Q: The target is a head decoration protein from Coriobacteriia, possibly a single domain of it: MAFNKTEKYGSSENVLESEVGLVVKTRQATQEIADSGTKVLKAGTLFKDDTYAKQSDTVSKHPNTEGWFEIVDGEFVKSADKDPVPGKDYYKQTKAAAPVGVVLEDYDMKDYGAYPVAVVVQGRVKASKVSAEAAKAKDTLAKQGLYLV

The starting design is an 87-residue minibinder: GDDDLYEALERIIRAAEEGSPSEVIEEFERFFESVESSNLSEETKKELRKFLRRFKILFRYNHDDDLPEIVKNYLNPIRNILKRSSQ

Predicted structure:
Amino acid sequence: MAFNKTEKYGSSENVLESEVGLVVKTRQATQEIADSGTKVLKAGTLFKDDTYAKQSDTVSKHPNTEGWFEIVDGEFVKSADKDPVPGKDYYKQTKAAAPVGVVLEDYDMKDYGAYPVAVVVQGRVKASKVSAEAAKAKDTLAKQGLYLV
Amino acid sequence: GDDDLYEALERIIRAAEEGSPSEVIEEFERFFESVESSNLSEETKKELRKFLRRFKILFRYNHDDDLPEIVKNYLNPIRNILKRSSQ
């Protein structure tokens, strides 16, 4: 392969302490978890899967359905409805309680609503390079083999 | 000259459906050899090189068995970059 000089993608800083025992999984990150100004999802960000809580017989308690989701062709999409439509199912997007891990690299998402990202699930990462949220999850991450060091 | 690059992407898809993880890596590497020999701008080549590096990292350390889905996720951004470069 004629690959030119390696340029580290979006990572001026490496979150990995070691590559020994490293396990990485792919996730689809949506742009809302990136920085709202730069649209960069920073390495070391705590990653949690999205979950959807049905608002079954209760219409939205917000002035409109801002932030609510509906199912279109089997996929959860943000609803365009300004007010709840009677008989229509809406879902509130939440994060799973258990984290997946921490994001491996910076990802520039300015041109993408969703992007495939690498999430470190097991291994040793530098505590100084993770987000404050990830640092708070230290004990939970350690139970799955992801050590902040 | 983008037709050759799209044929190379099709080979990656077939490798993911029929082959082993090592065959998928080989087809990605062949795709990027074609990128380097193409008349794409250096800016476009630089952007595409990021996907090869990311893919190698994921493949080396990824323990998921859903190879066709992983490949599909990486092909979509690559196709978008190629489409932009042809406009």

Where do they meet?

A: Binder helix 3 lies against target strands and loops, including Val24, Thr26, Glu105, Tyr107 and Tyr115. Helix 4 rests on target Tyr112 and Pro116. The structures, and every verdict on binding, are computed rather than measured. Each step makes replacements in the best binder so far, the incumbent.

Q: Assume p.Glu29Ala is introduced. Is binding predicted to drop?

A: Yes, it is predicted to drop. Glu29, on binder helix 2, has no stable target contact, yet the alanine variant cannot be placed reliably on the target. The contacts don't explain the loss.

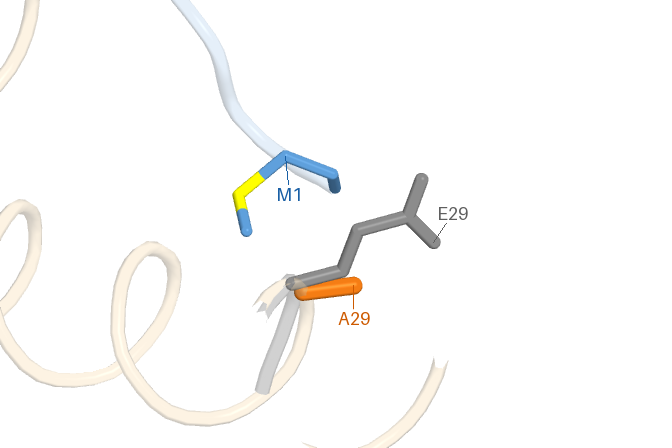
The p.Glu29Ala variant overlaid on the incumbent's pose near target Met1, with the old side chain gray, the new one orange and target residues blue. Only one of the repeated predictions is pictured each time, with dashes for its possible hydrogen bonds; the text counts only contacts that most of the models share.

Q: Is binding impaired by p.Glu47Ala/p.Ile70Tyr?

A: Yes, predicted binding is impaired. Glu47 on helix 3 grazes target Tyr112, and Ile70 on helix 4 grazes target Thr26. With one shortened and the other enlarged, the binder's placement becomes uncertain, and either could be responsible.

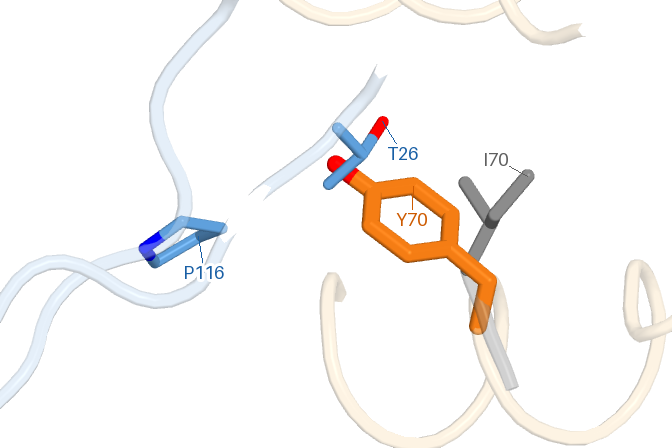
The p.Ile70Tyr replacement overlaid on the incumbent's pose, with target Thr26 and Pro116.

Q: Is p.Glu36Tyr predicted to strengthen or weaken binding?

A: It is predicted to weaken it, so the starting design stays. Glu36 on helix 2 has no regular target partner, and the variant has no dependable pose, leaving the cause unclear.

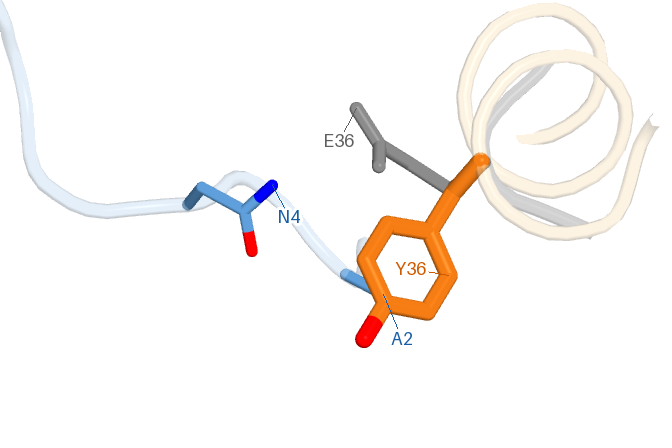
The p.Glu36Tyr variant overlaid on the incumbent's pose, with target Ala2 and Asn4.

Q: Is p.Pro77Leu better, worse or the same as the incumbent for binding?

A: Better, by prediction, and it becomes the incumbent. Pro77 on helix 4 rests against target Tyr112, whereas leucine also reaches Tyr115 and Pro116. The binder shifts, and its Glu47 gains a hydrogen bond to target Tyr112. Leucine probably covers this patch of rings more fully, and may suit the helix better than proline.

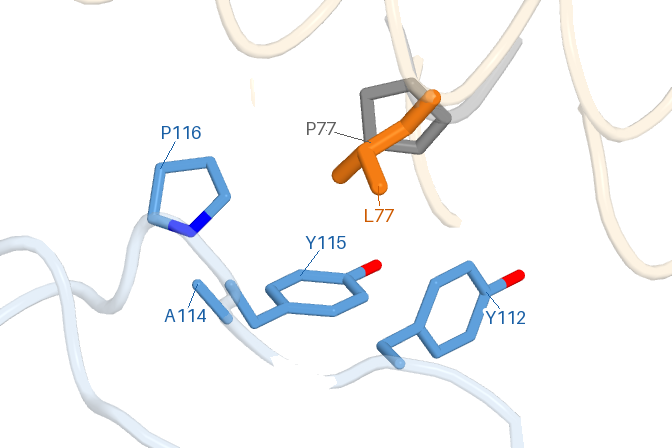
The p.Pro77Leu replacement with target Tyr112, Ala114, Tyr115 and Pro116.

Q: What is your best estimate: does p.Lys56Gln/p.His63Phe strengthen, weaken or preserve binding?

A: It weakens it greatly, by this estimate. Lys56 on helix 3 has no persistent target contact, while His63, in the following loop, leans on target Val23. No trustworthy pose emerges for the variant, and the two effects cannot be separated.

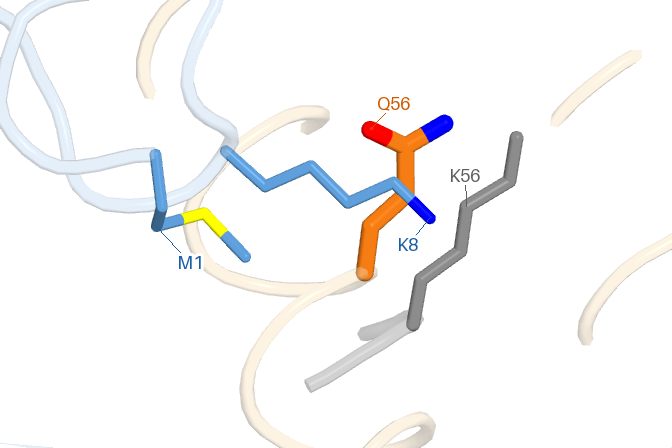
The p.Lys56Gln replacement with target Met1 and Lys8.

Q: Suppose p.Arg53Ile/p.Ile81Asp is introduced. Is binding predicted to drop?

A: Yes, it is predicted to drop sharply, with no reliable placement. Isoleucine cannot keep binder Arg53's salt bridge to target Glu105, and aspartate puts a charge where binder Ile81 brushes target Tyr112. Either could be costly.

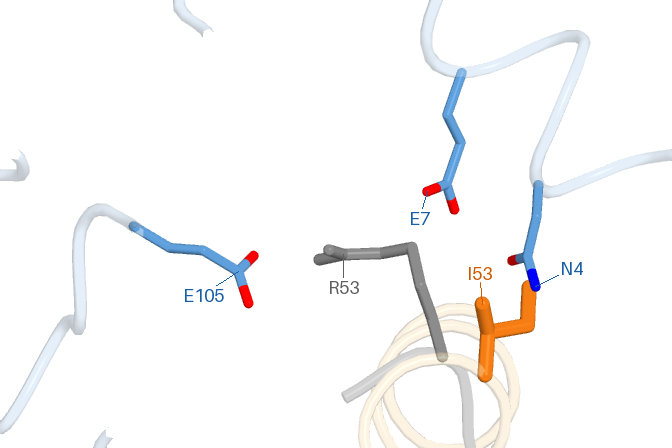
The p.Arg53Ile replacement overlaid on the incumbent's pose, with target Asn4, Glu7 and Glu105.

Q: Is binding impaired by p.Arg54His/p.Leu58Ser?

A: Not at all; predicted binding is enhanced, and both helix 3 replacements carry forward. Arg54 forms a salt bridge with target Glu105, lies against Tyr107, and hydrogen-bonds to Tyr115 and the Asp106 backbone. Histidine hydrogen-bonds to Glu105 and nestles against it and both tyrosines. Binder Leu58 only skims target Thr26, whereas serine hydrogen-bonds to it, and binder Asp64 gains contact with target Lys25. Compact polar side chains seem to suit this partly polar surface, though neither earns the credit alone.

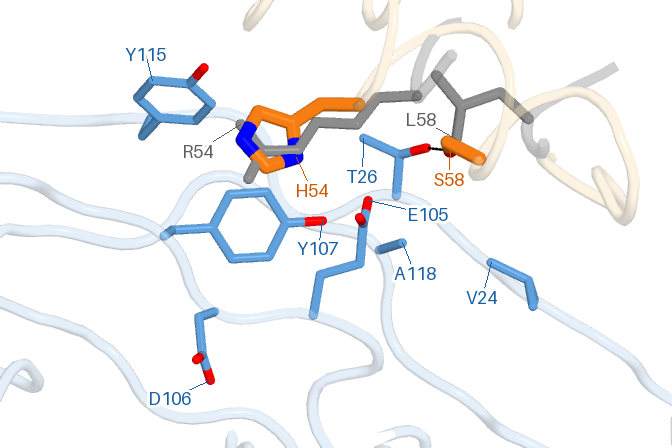
The p.Arg54His/p.Leu58Ser replacements with target Thr26, Glu105, Tyr107 and Tyr115.

Q: Is p.Glu47Val/p.His54Tyr predicted to strengthen or weaken binding?

A: It is predicted to weaken it. Valine loses binder Glu47's hydrogen bond to target Tyr112. Tyrosine at 54 keeps target Tyr107 and bonds to the Asp108 backbone, but gives up Glu105 and Tyr115. The pose shifts, separating binder Ser58, Asn73 and Leu77 from target Thr26, Gln28 and Tyr112, respectively. The larger ring, the lost Glu47 bond or both may displace the binder.

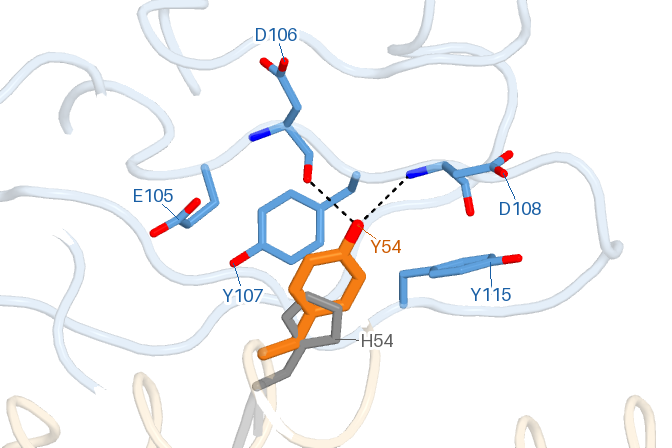
The p.His54Tyr replacement with target Glu105, Tyr107, Asp108 and Tyr115.

Q: Does p.Asn73Met bind better, worse or the same as the incumbent?

A: Better, as modelled, and it is kept. Asn73 on helix 4 touches target Gln28, and methionine adds Pro116, plausibly because a longer, flexible, nonpolar chain can reach that ring. Binder Arg84 gains a salt bridge to target Asp111, although binder Ile57 leaves target Leu104 and binder Asp64 loses a hydrogen bond to the target's Thr26 backbone.

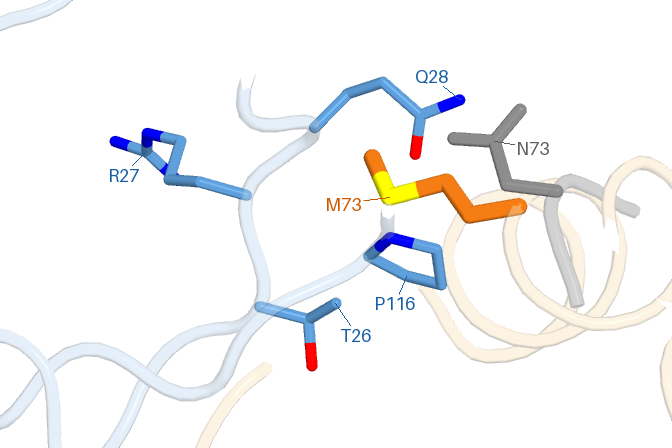
The p.Asn73Met replacement with target Thr26, Arg27, Gln28 and Pro116.

Q: By your best estimate, does p.Lys50Glu/p.Ile57Thr strengthen, weaken or preserve binding?

A: It strengthens it, by this estimate, giving a new incumbent. On helix 3, Lys50 sits near the like-charged target Lys110. Glutamate makes that pairing a salt bridge, though it lies near negative target Asp108. Threonine keeps binder Ile57's contact with target Glu105 and adds Tyr9. Charge matching may help, but neither replacement is tried alone.

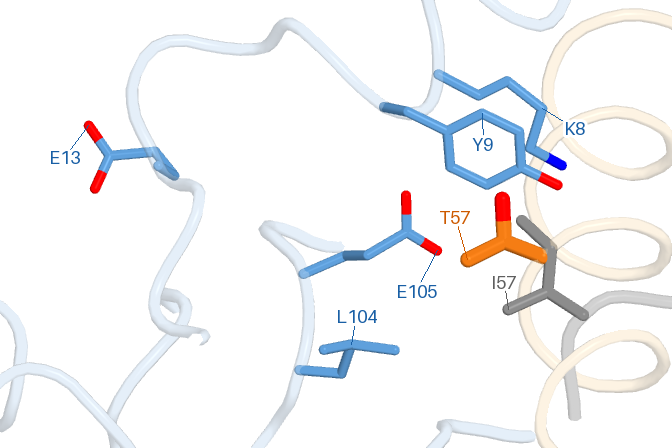
The p.Ile57Thr replacement with target Tyr9, Leu104 and Glu105.

Q: Assume p.Arg53Ala/p.Asp65Ser is introduced. Is binding predicted to drop?

A: No, it is predicted to stay level, and the incumbent stands. Binder Arg53 now rests on target Lys8, which alanine scarcely reaches. In the binder's loop, serine loses Asp65's contact with target Lys25 and its hydrogen bond to the Thr26 backbone. These contacts appear dispensable here, so losing arginine may not by itself explain the earlier p.Arg53Ile/p.Ile81Asp result.

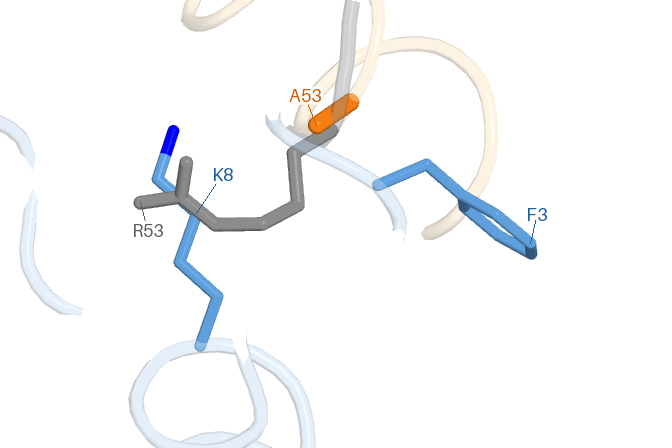
The p.Arg53Ala replacement with target Phe3 and Lys8.

Q: Is binding impaired by p.Phe51Pro/p.Tyr74Phe?

A: No, predicted binding is preserved, but the pair is not adopted. Phe51 on helix 3 lightly touches target Tyr115 and Pro116, and proline grazes only Tyr115. On helix 4, either ring at 74 sits against target Pro116, suggesting the hydroxyl is unnecessary. Binder His63 loses its backbone hydrogen bond with target Val24.

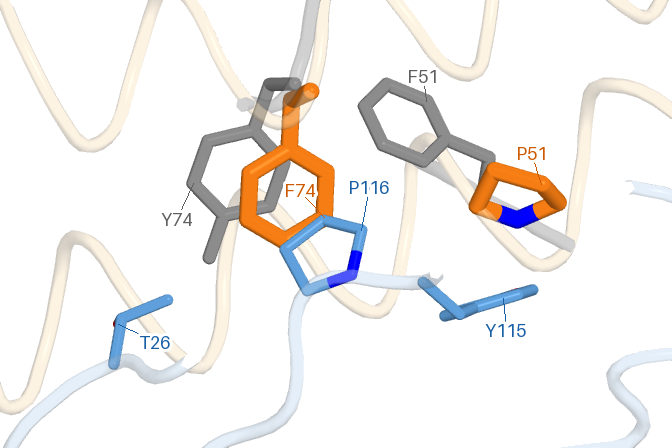
The p.Phe51Pro/p.Tyr74Phe replacements with target Thr26, Tyr115 and Pro116.

Q: Is p.Asn62Gln predicted to strengthen or weaken binding?

A: Neither; predicted binding stays about the same, and Asn62 remains. This binder loop residue hydrogen-bonds to target Thr26, while the longer glutamine merely brushes Val24. That bond apparently contributes little.

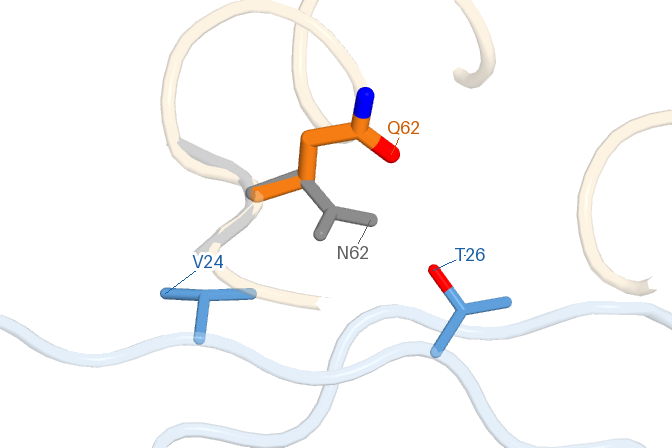
The p.Asn62Gln replacement with target Val24 and Thr26.

Q: Is p.His54Lys/p.Lys56Trp better, worse or the same as the incumbent?

A: Worse, in predicted binding. Lysine at 54 retains both target tyrosines, trades histidine's hydrogen bond to Glu105 for a salt bridge, and bonds to the Asp106 backbone. Binder position 56 touches target Phe3 before and after. However, binder Thr57, Arg60 and Tyr61 lose their respective contacts with target Glu105, Glu19 and Leu104, including Arg60's salt bridge. These losses along helix 3 may outweigh any local gain.

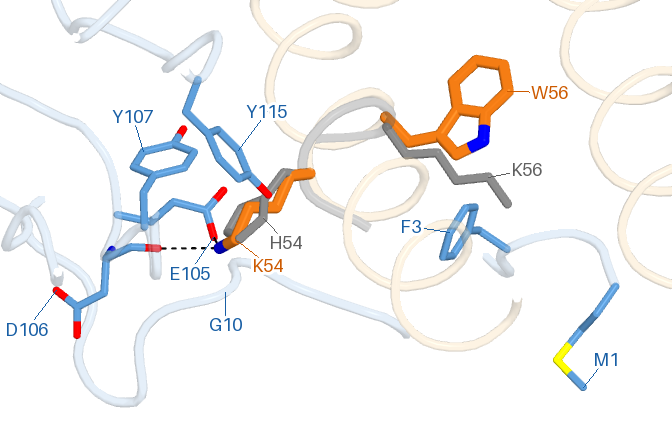
The p.His54Lys/p.Lys56Trp replacements with target Phe3, Glu105, Asp106, Tyr107 and Tyr115.

Q: Would you estimate that p.Phe51Met/p.Tyr74Phe strengthens, weakens or preserves binding?

A: It strengthens predicted binding, and both replacements are kept. Methionine grazes target Tyr115 and drops Phe51's faint contact with Pro116, while the ring at binder position 74 stays on Pro116. Binder Thr57 gains a hydrogen bond to target Glu105, and binder His63 again loses its backbone bond. Only position 51 distinguishes this from p.Phe51Pro/p.Tyr74Phe, so methionine is favored over proline. Its slight contact doesn't explain why, but it may support helix 3 better.

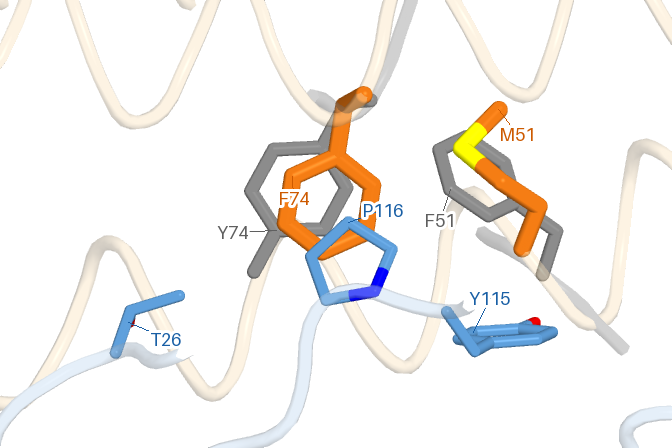
The p.Phe51Met/p.Tyr74Phe replacements with target Thr26, Tyr115 and Pro116.

Q: Suppose p.Glu29Asp/p.Asn62Ser is introduced. Is binding predicted to drop?

A: No, it is predicted to stay level, so the incumbent holds. Aspartate just reaches target Met1 and Ala2, where binder Glu29 has no lasting contact. Serine exchanges binder Asn62's light contacts with target Val24, Lys25 and Thr26 for a backbone hydrogen bond to Lys5. Binder Asp66 also gains a salt bridge to target Lys25, without evident net benefit.

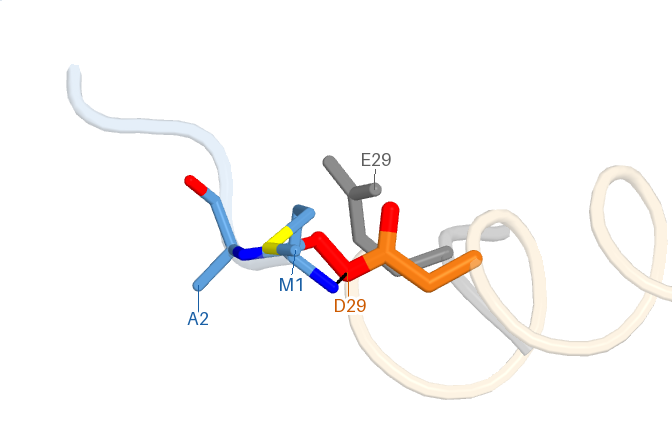
The p.Glu29Asp replacement with target Met1 and Ala2.

Q: Which design comes out best overall?

A: The one carrying p.Lys50Glu/p.Phe51Met/p.Arg54His/p.Ile57Thr/p.Leu58Ser/p.Asn73Met/p.Tyr74Phe/p.Pro77Leu. It is predicted to bind far better than the start, with a confidently modelled interface.

Its sequence is: GDDDLYEALERIIRAAEEGSPSEVIEEFERFFESVESSNLSEETKKELREMLRHFKTSFRYNHDDDLPEIVKMFLNLIRNILKRSSQ

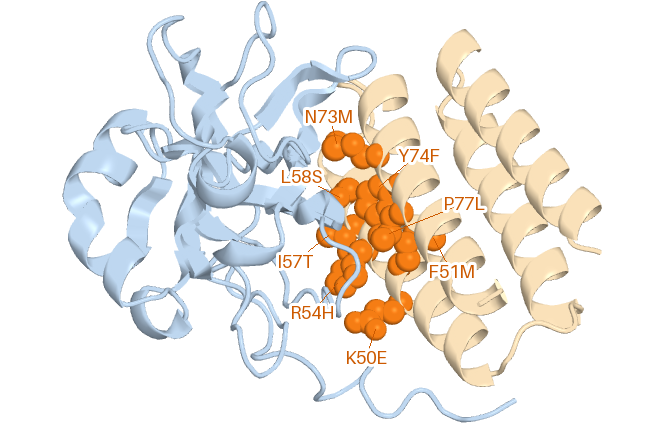
The whole final complex, with the target pale blue, the binder pale orange and side chains that differ from the start as orange spheres.

Q: What does this target want from a binder?

A: On helix 4, the predictions favor nonpolar side chains. Leu77 covers target Tyr112, Tyr115 and Pro116, and Met73 spans target Thr26, Gln28 and Pro116. These have the clearest support, since each improves the design alone. Binder Ile70, Phe74 and Ile81 extend that surface.

On helix 3, they favor compact hydrogen-bonding residues: His54 against target Glu105, Tyr107 and Tyr115, Thr57 at target Glu105, and Ser58 at target Thr26. Around them, binder Glu47 bonds to target Tyr112, and binder Arg60 and Tyr61 engage target Glu19. Methionine suits position 51, and glutamate is plausible at 50, though its salt bridge is absent from the final model and target Asp108 remains close. The helix 3 replacements all arrive in pairs, so their individual worth is less certain.

The predictions discourage proline at 77 and the pairs that put tyrosine or lysine at 54, tyrosine at 70, or especially phenylalanine at 63 or aspartate at 81. Replacements at loop positions 62 and 65 bring no evident gain. Even positions without stable contacts deserve care, since alanine at 29 and tyrosine at 36 each lower predicted binding.